# Designing a nanobody against nucleoid-associated protein F4X22_06985

The target is nucleoid-associated protein F4X22_06985 from Gemmatimonadota.

Target sequence: MQSRMSEMQEKLERETMTAASGGGMVEVTVDGQGNIKGVSIDPSAVDPEEVEMLEDLIVAAASAAQQRAKDRMESEMRQAAGGLPLPGLGNFLGRP

Starting nanobody, numbered sequentially along the chain: AVQLQASGGGFVQPGGSLRLSCAASGFTSSITMVGWFRQAPGKEREFVSAIFLLLDRPYYADSVKGRFTISRDNSKNTVYLQMNSLRAEDTATYYCAALEFSLSLKPEEYDYWGQGTQVTVSS

Predicted starting complex, target first:
Amino acid sequence: MQSRMSEMQEKLERETMTAASGGGMVEVTVDGQGNIKGVSIDPSAVDPEEVEMLEDLIVAAASAAQQRAKDRMESEMRQAAGGLPLPGLGNFLGRP
Amino acid sequence: AVQLQASGGGFVQPGGSLRLSCAASGFTSSITMVGWFRQAPGKEREFVSAIFLLLDRPYYADSVKGRFTISRDNSKNTVYLQMNSLRAEDTATYYCAALEFSLSLKPEEYDYWGQGTQVTVSS
């Protein structure tokens, strides 16, 4: 179990997930643990008169990317348990 | 599945007010943006107002700023559009729509749509 958890952690650290907001105007990339690794901003999203919208676009993309990392971690924890249901795992990690 | 129910439309004279409601049901925890769009006969659906739920930040089309106010209930599953100082050009079918895990003012980007509610402003 501990050896498998170490393998899962290494796998997650090597993976990246990207999410976008505003139809692709902002993209955020995170690793499998949810650490932010990058932000990409389309020049069309850069307007000095609309800075609050750009800030909101970044928040939206980052939140979406981190949710994907959370979902990925839950999937890996289920696999590490050999596919057998873990009581409470889905409730704890997959609660809306 | 997420379901949206728009209501509150009606007939009103110029200068009048209406309050539209958009009630959401089903799995709603992923919804980050709720918007109001309108479509007049022969025209494309256009943005009216939206609220970014992560920060409670409202957005308004220029044509409605100062007249319309978007808000949400403390229960988090109902969004309101208070429409004041209504004009004939506000006549349209109004739709509420919801967007998961993103932010946009473009109707083509929204995932879920309610049935429309008619607003008619006429003398």

All structures and mutational effects described here are computed predictions, not measurements.

## CDR2 and CDR3 along the target helix

The first mutant changes binder Phe27 to Ile and Phe52 to Arg. Phe27, in CDR1, has no steady target contact, while Phe52, in CDR2, rests against target Asp56, Val59 and Ala60. Built from the starting design, this mutant is predicted to be a far weaker binder. It cannot be placed reliably on the target, possibly because arginine brings charge onto a partly nonpolar patch.

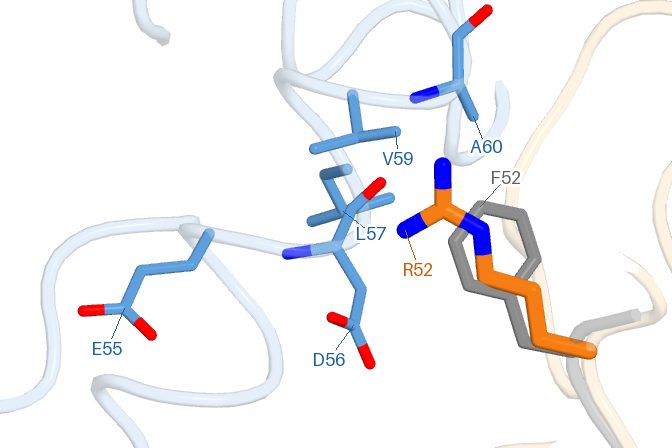
Phe52 to Arg, overlaid on the earlier pose, with the old side chain gray, the new one orange and target residues including Asp56, Val59 and Ala60 blue. Throughout, dashed lines are the polar contacts of just the one model drawn; the text goes by what most predictions agree on, which may be fewer bonds.

Phe52 to Lys alone replaces the same ring over target Asp56, Val59 and Ala60. For predicted binding, it is strongly detrimental. No dependable pose emerges, suggesting that a flexible, charged chain cannot replace the ring's packing, even beside an aspartate.

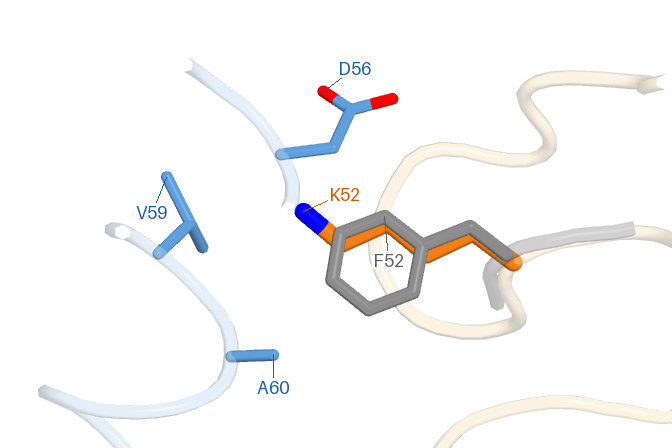
Phe52 to Lys, overlaid on the earlier pose beside target Asp56, Val59 and Ala60.

In CDR3, Phe101 to Gly removes a side chain lying against target Ala64 and Gln67. When it is introduced, the modelled complex is far weaker. Its geometry becomes uncertain, probably because glycine both gives up packing and loosens the loop.

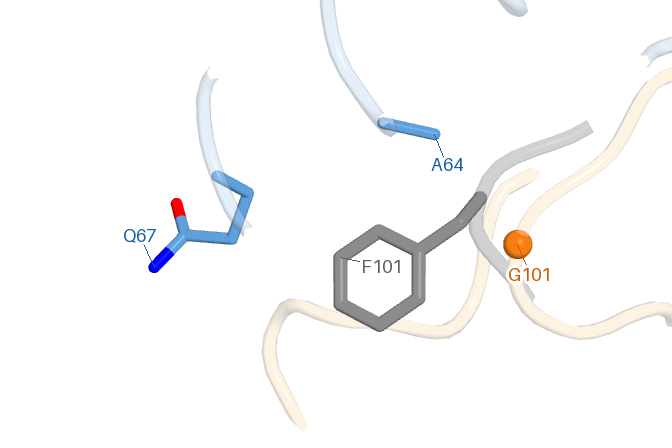
Phe101 to Gly beside target Ala64 and Gln67.

The next mutant combines Ser29 to Trp, Phe52 to Lys and Leu55 to Val. Ser29 has no steady partner, Phe52 covers its helical patch, and Leu55 grazes target Asp56 and Val59. Were the binder to take on all three, the expected result would be a large loss of binding. No reliable pose is found, and Lys52, damaging on its own, could account for this.

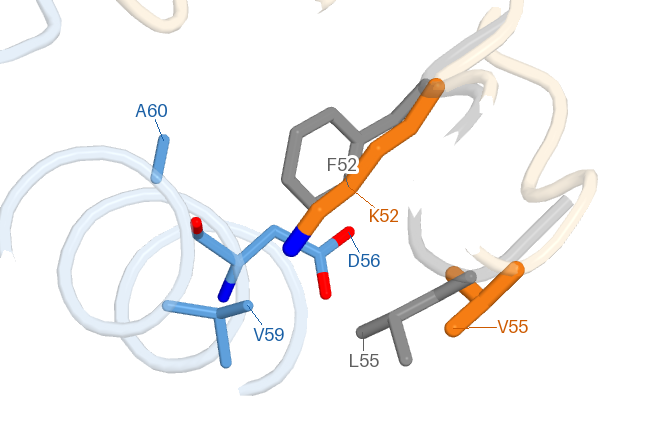
Phe52 to Lys and Leu55 to Val, overlaid on the earlier pose near target Asp56, Val59 and Ala60.

Leu103 to Phe, again made in the starting design, alters a CDR3 residue that touches target Asp56 and Leu57 and shares a backbone-to-backbone hydrogen bond with target Gly22. The mutant is predicted to be the stronger binder and becomes the current lead. Phe103 keeps those contacts and reaches target Met53, so the larger ring probably fills the site better. Elsewhere, binder Arg57 gains a salt bridge to target Glu55, and binder Tyr59 gains hydrogen bonds to the target backbone at Glu52 and Met53. Binder Phe101 loses target Ala64, and binder Glu109 loses its bond to target Gly23.

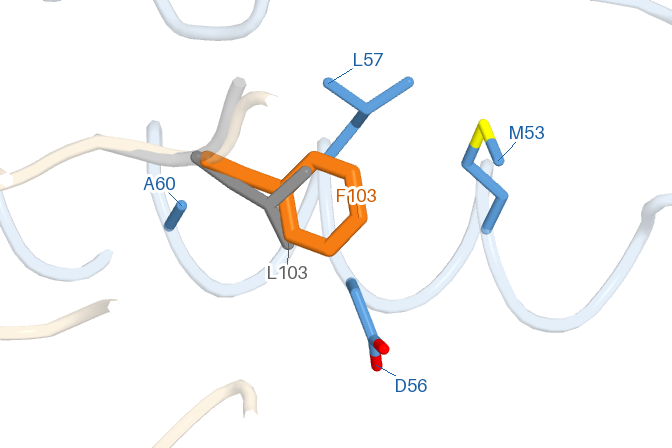
Leu103 to Phe among target Met53, Asp56, Leu57 and Ala60.

Leu55 to Met is next paired with Phe101 to Leu. Leu55 only brushes target Asp56 and Val59, and Phe101 now leans on target Gln67 alone. For computed binding, the pair is beneficial, and both are carried forward. Met55 settles against target Asp56 and Val59, while Leu101 meets both target Ala64 and Gln67, although binder Tyr59 loses its bond to the target Met53 backbone. Better fit at either position could explain the gain.

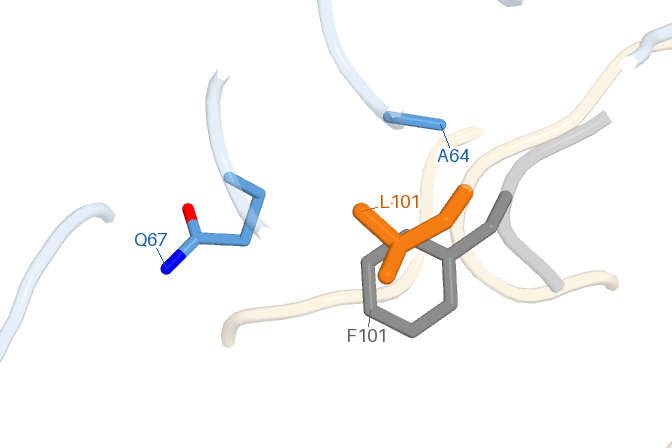
Phe101 to Leu beside target Ala64 and Gln67.

## Around target Glu52, Met53 and Asp56

Binder Leu53 to Trp and Tyr59 to Arg come together. Leu53 has no steady contact, whereas Tyr59 lies against target Met53 and Asp56 and hydrogen-bonds to target Asp56 and the Glu52 backbone. With both introduced, the predicted complex is far weaker. No trustworthy pose remains; losing the tyrosine's contacts is a plausible cause, but the bulky tryptophan may also disturb CDR2.

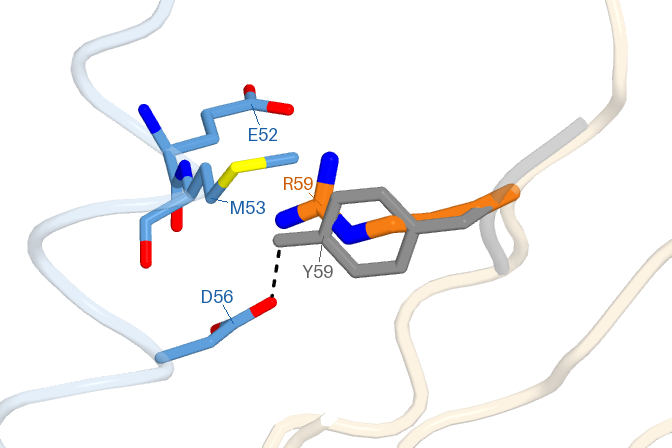
Tyr59 to Arg near target Glu52, Met53 and Asp56.

Another mutant carries Ser29 to Asp and Phe103 to Tyr. Ser29 lacks a steady partner, while Phe103 engages target Gly22, Met53, Asp56 and Leu57. Adopting both would bring a large loss of predicted binding. The contacts at both positions are unchanged and do not explain it, although burying a hydroxyl or adding negative charge near an acidic target might be costly.

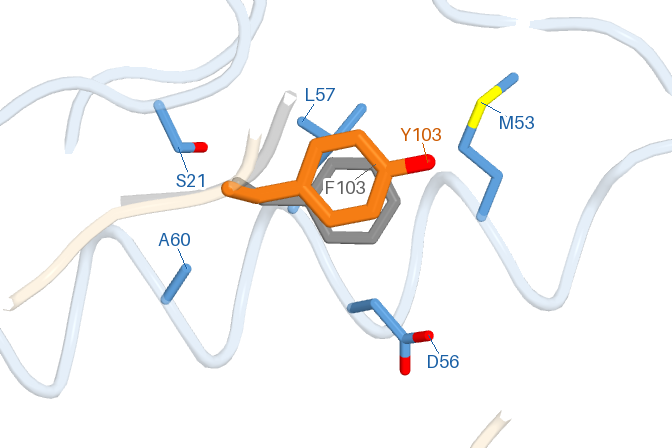
Phe103 to Tyr among target Ser21, Met53, Asp56, Leu57 and Ala60.

Binder Ser29 to Thr, Leu53 to Phe and Arg57 to Trp follow. Of the three, only Arg57 has steady contacts, including salt bridges to target Glu52, Glu55 and Asp56. Built from the current lead, this mutant is modelled as a far weaker binder. Its placement is unresolved, perhaps because tryptophan cannot pair with the acidic cluster, though that mutation is not tested alone.

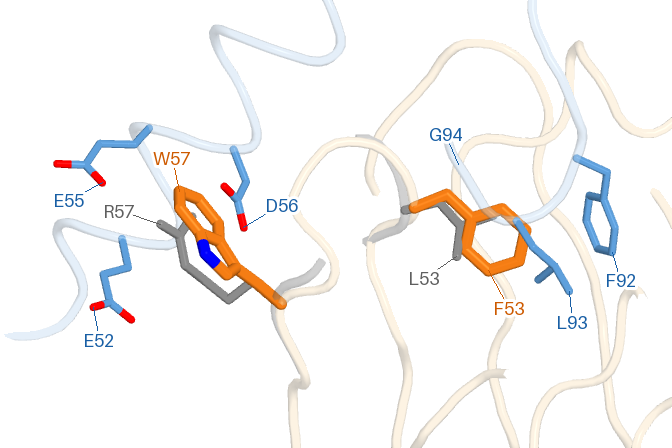
Arg57 to Trp and Leu53 to Phe, overlaid on the earlier pose, with target residues including Glu52, Glu55, Asp56 and Phe92.

The next combination is Phe52 to Tyr, Phe103 to Leu and Leu105 to Ile. The two rings together cover target Met53, Asp56, Leu57, Val59 and Ala60, while Leu105 skims target Met53. For expected binding, the set is strongly detrimental. It yields no reliable pose. Reversing the earlier gain at position 103 probably contributes, but the starting design has a defined pose with leucine there, so the other mutations are suspect too.

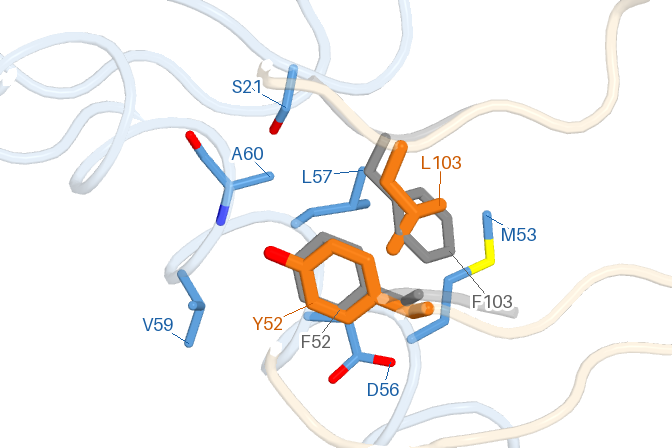
Phe103 to Leu and Phe52 to Tyr, with target residues including Met53, Asp56, Leu57 and Val59.

## CDR1 and the target loop at Gly22

Ser30 to Arg, Ile31 to Leu and Ser102 to Asp are made together. Neither CDR1 residue has a steady contact, and Ser102 lightly touches target Ala20, Ser21, Gly22 and Ala60. When all three are introduced, the computed complex is tighter, and this mutant becomes the current lead. Arg30 lies against target Gln67 and forms a salt bridge with target Asp71, Asp102 hydrogen-bonds to the target Gly22 backbone, and Leu31 still has no steady partner. The new polar links probably help, though their shares cannot be separated.

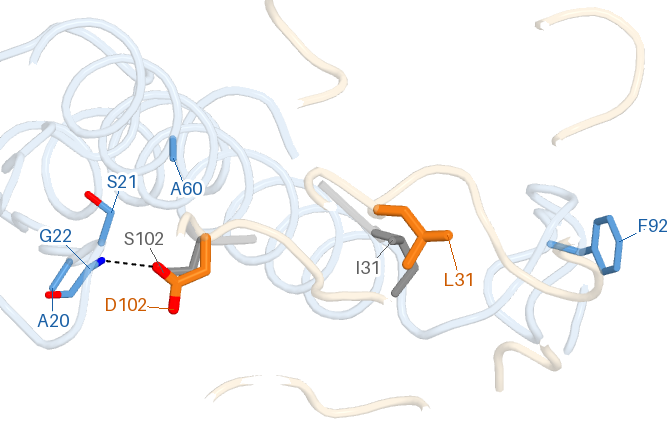
Ser102 to Asp and Ile31 to Leu, with target Ala20, Ser21, Gly22, Ala60 and Phe92.

## The helix face and its edges

Phe52 to Tyr and Phe103 to Tyr add hydroxyls to the rings covering the target helix from Met53 to Ala60. Were the binder to take on both, a loss of binding would be expected. Both rings keep their contacts, and Tyr52 adds a hydrogen bond to the target Ala60 backbone. The contacts alone do not explain the loss; stripping water from the hydroxyls may cost more than that bond returns.

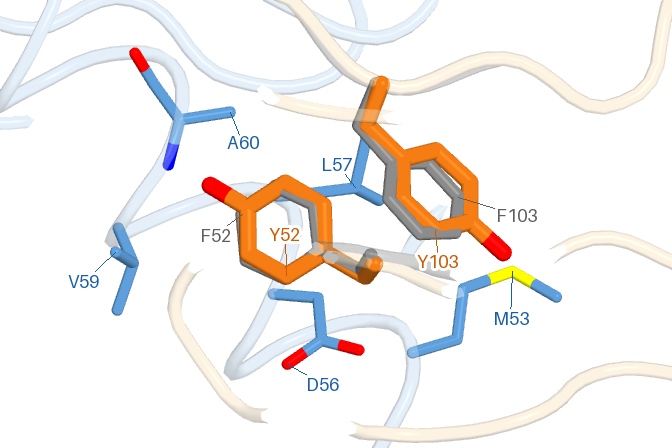
Phe103 to Tyr and Phe52 to Tyr, with target Met53, Asp56, Leu57, Val59 and Ala60.

Next come Phe52 to Val, Tyr59 to Ile and Leu105 to Ile. Phe52 covers target Asp56, Val59 and Ala60, Tyr59 touches target Met53 and bonds to target Asp56, and Leu105 grazes target Met53. The mutant is predicted to bind far more weakly than the current lead. Val52 retains only target Asp56, and neither isoleucine holds a steady contact, suggesting that these branched side chains lack the reach.

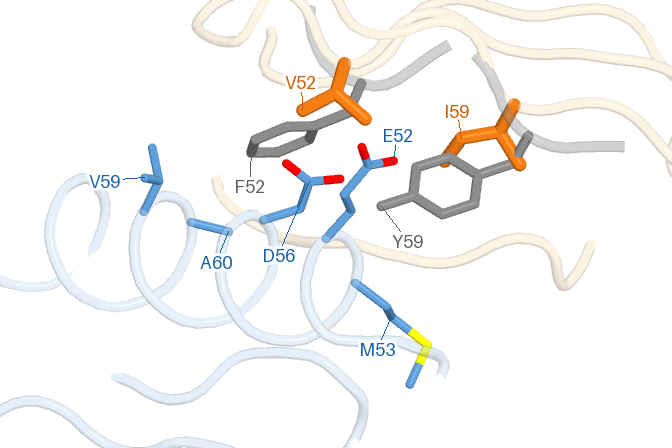
Phe52 to Val and Tyr59 to Ile, with target Glu52, Met53, Asp56, Val59 and Ala60.

Leu105 to Tyr alone enlarges the residue that just reaches target Met53. For modelled binding, it is roughly neutral and is not carried forward. Tyr105 sits more fully against that methionine, but this peripheral contact apparently adds little.

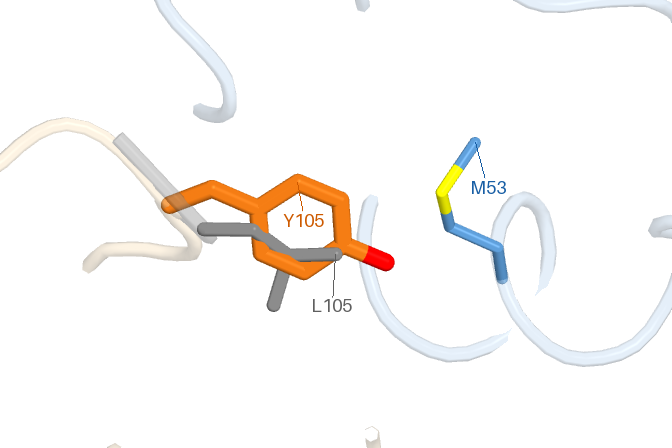
Leu105 to Tyr beside target Met53.

Arg30 to Lys and Tyr59 to Trp alter the partners of target Gln67 and Asp71, and of target Met53 and Asp56, respectively. With both introduced, the predicted complex is about as tight, and the current lead stands. Lys30 preserves the packing and salt bridge, while Trp59 keeps the hydrogen bond and spreads over target Glu52, Met53 and Asp56. Binder Asp102 gains contact with target Ser21, and binder Arg57 loses its salt bridge to target Glu52. Each replacement seems to supply the chemistry of the original.

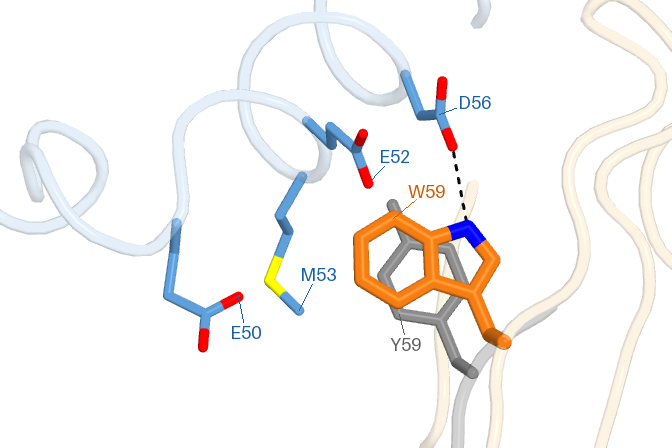
Tyr59 to Trp near target Glu50, Glu52, Met53 and Asp56.

Leu54 to Lys is paired with Leu101 to Ile. Leu54 rests on target Val59, and Leu101 on target Ala64 and Gln67. Taking on both would cause a large loss of computed binding. Lys54 keeps target Val59 and adds target Ser63, while Ile101 loses target Gln67. Branching near the backbone may fit position 101 poorly, or the lysine's charge may be unwelcome beside a valine.

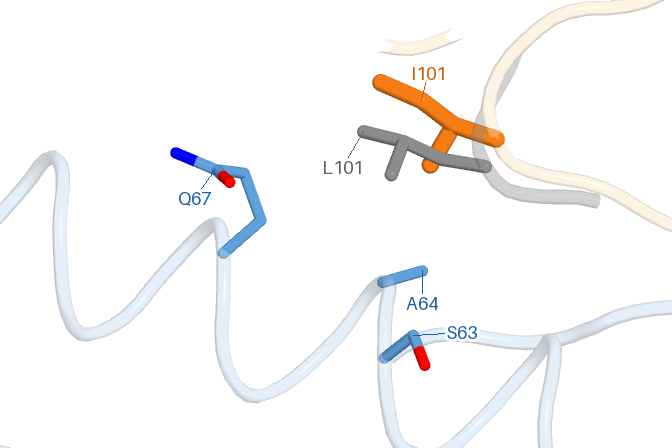
Leu101 to Ile near target Ser63, Ala64 and Gln67.

## The whole interface

The best design carries Ser30 to Arg, Ile31 to Leu, Leu55 to Met, Phe101 to Leu, Ser102 to Asp and Leu103 to Phe. It is predicted to bind far better than the start, with a confidently modelled interface.

Final sequence: AVQLQASGGGFVQPGGSLRLSCAASGFTSRLTMVGWFRQAPGKEREFVSAIFLLMDRPYYADSVKGRFTISRDNSKNTVYLQMNSLRAEDTATYYCAALELDFSLKPEEYDYWGQGTQVTVSS

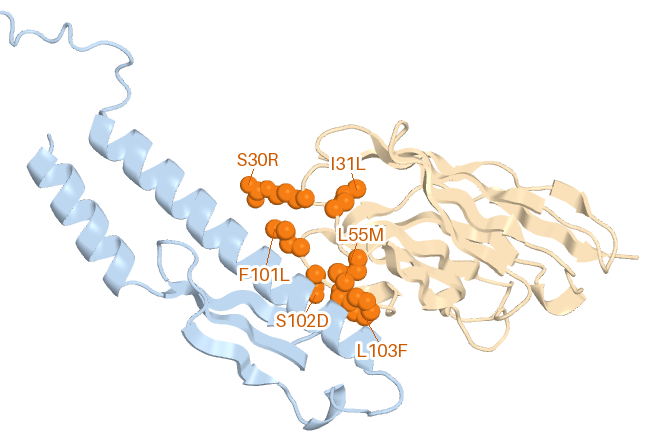
The final complex, with the target pale blue, the binder pale orange and side chains differing from the start as orange spheres.

The predictions favor a binder that covers the target helix with nonpolar side chains. Phenylalanines at binder positions 52 and 103 have the clearest support, with the backbone of 103 bonded to target Gly22. Binder Leu54, Met55 and Leu101 extend the packing, although their individual contributions are not isolated.

Around this core, the predictions favor complementary polar groups: Arg57 facing target Glu52, Glu55 and Asp56, arginine or lysine at 30 facing target Asp71, and Asp102 at the target Gly22 backbone. Binder position 59 suits an aromatic hydrogen-bond donor, tyrosine or tryptophan, while extra bulk at 105 brings no evident gain.

They disfavor positive charge at binder position 52 and glycine at 101. On the less direct evidence of combined mutations, they also discourage hydroxyls on the two core rings, loss of the charge at 57, and valine at 52 or isoleucine at 59 and 101.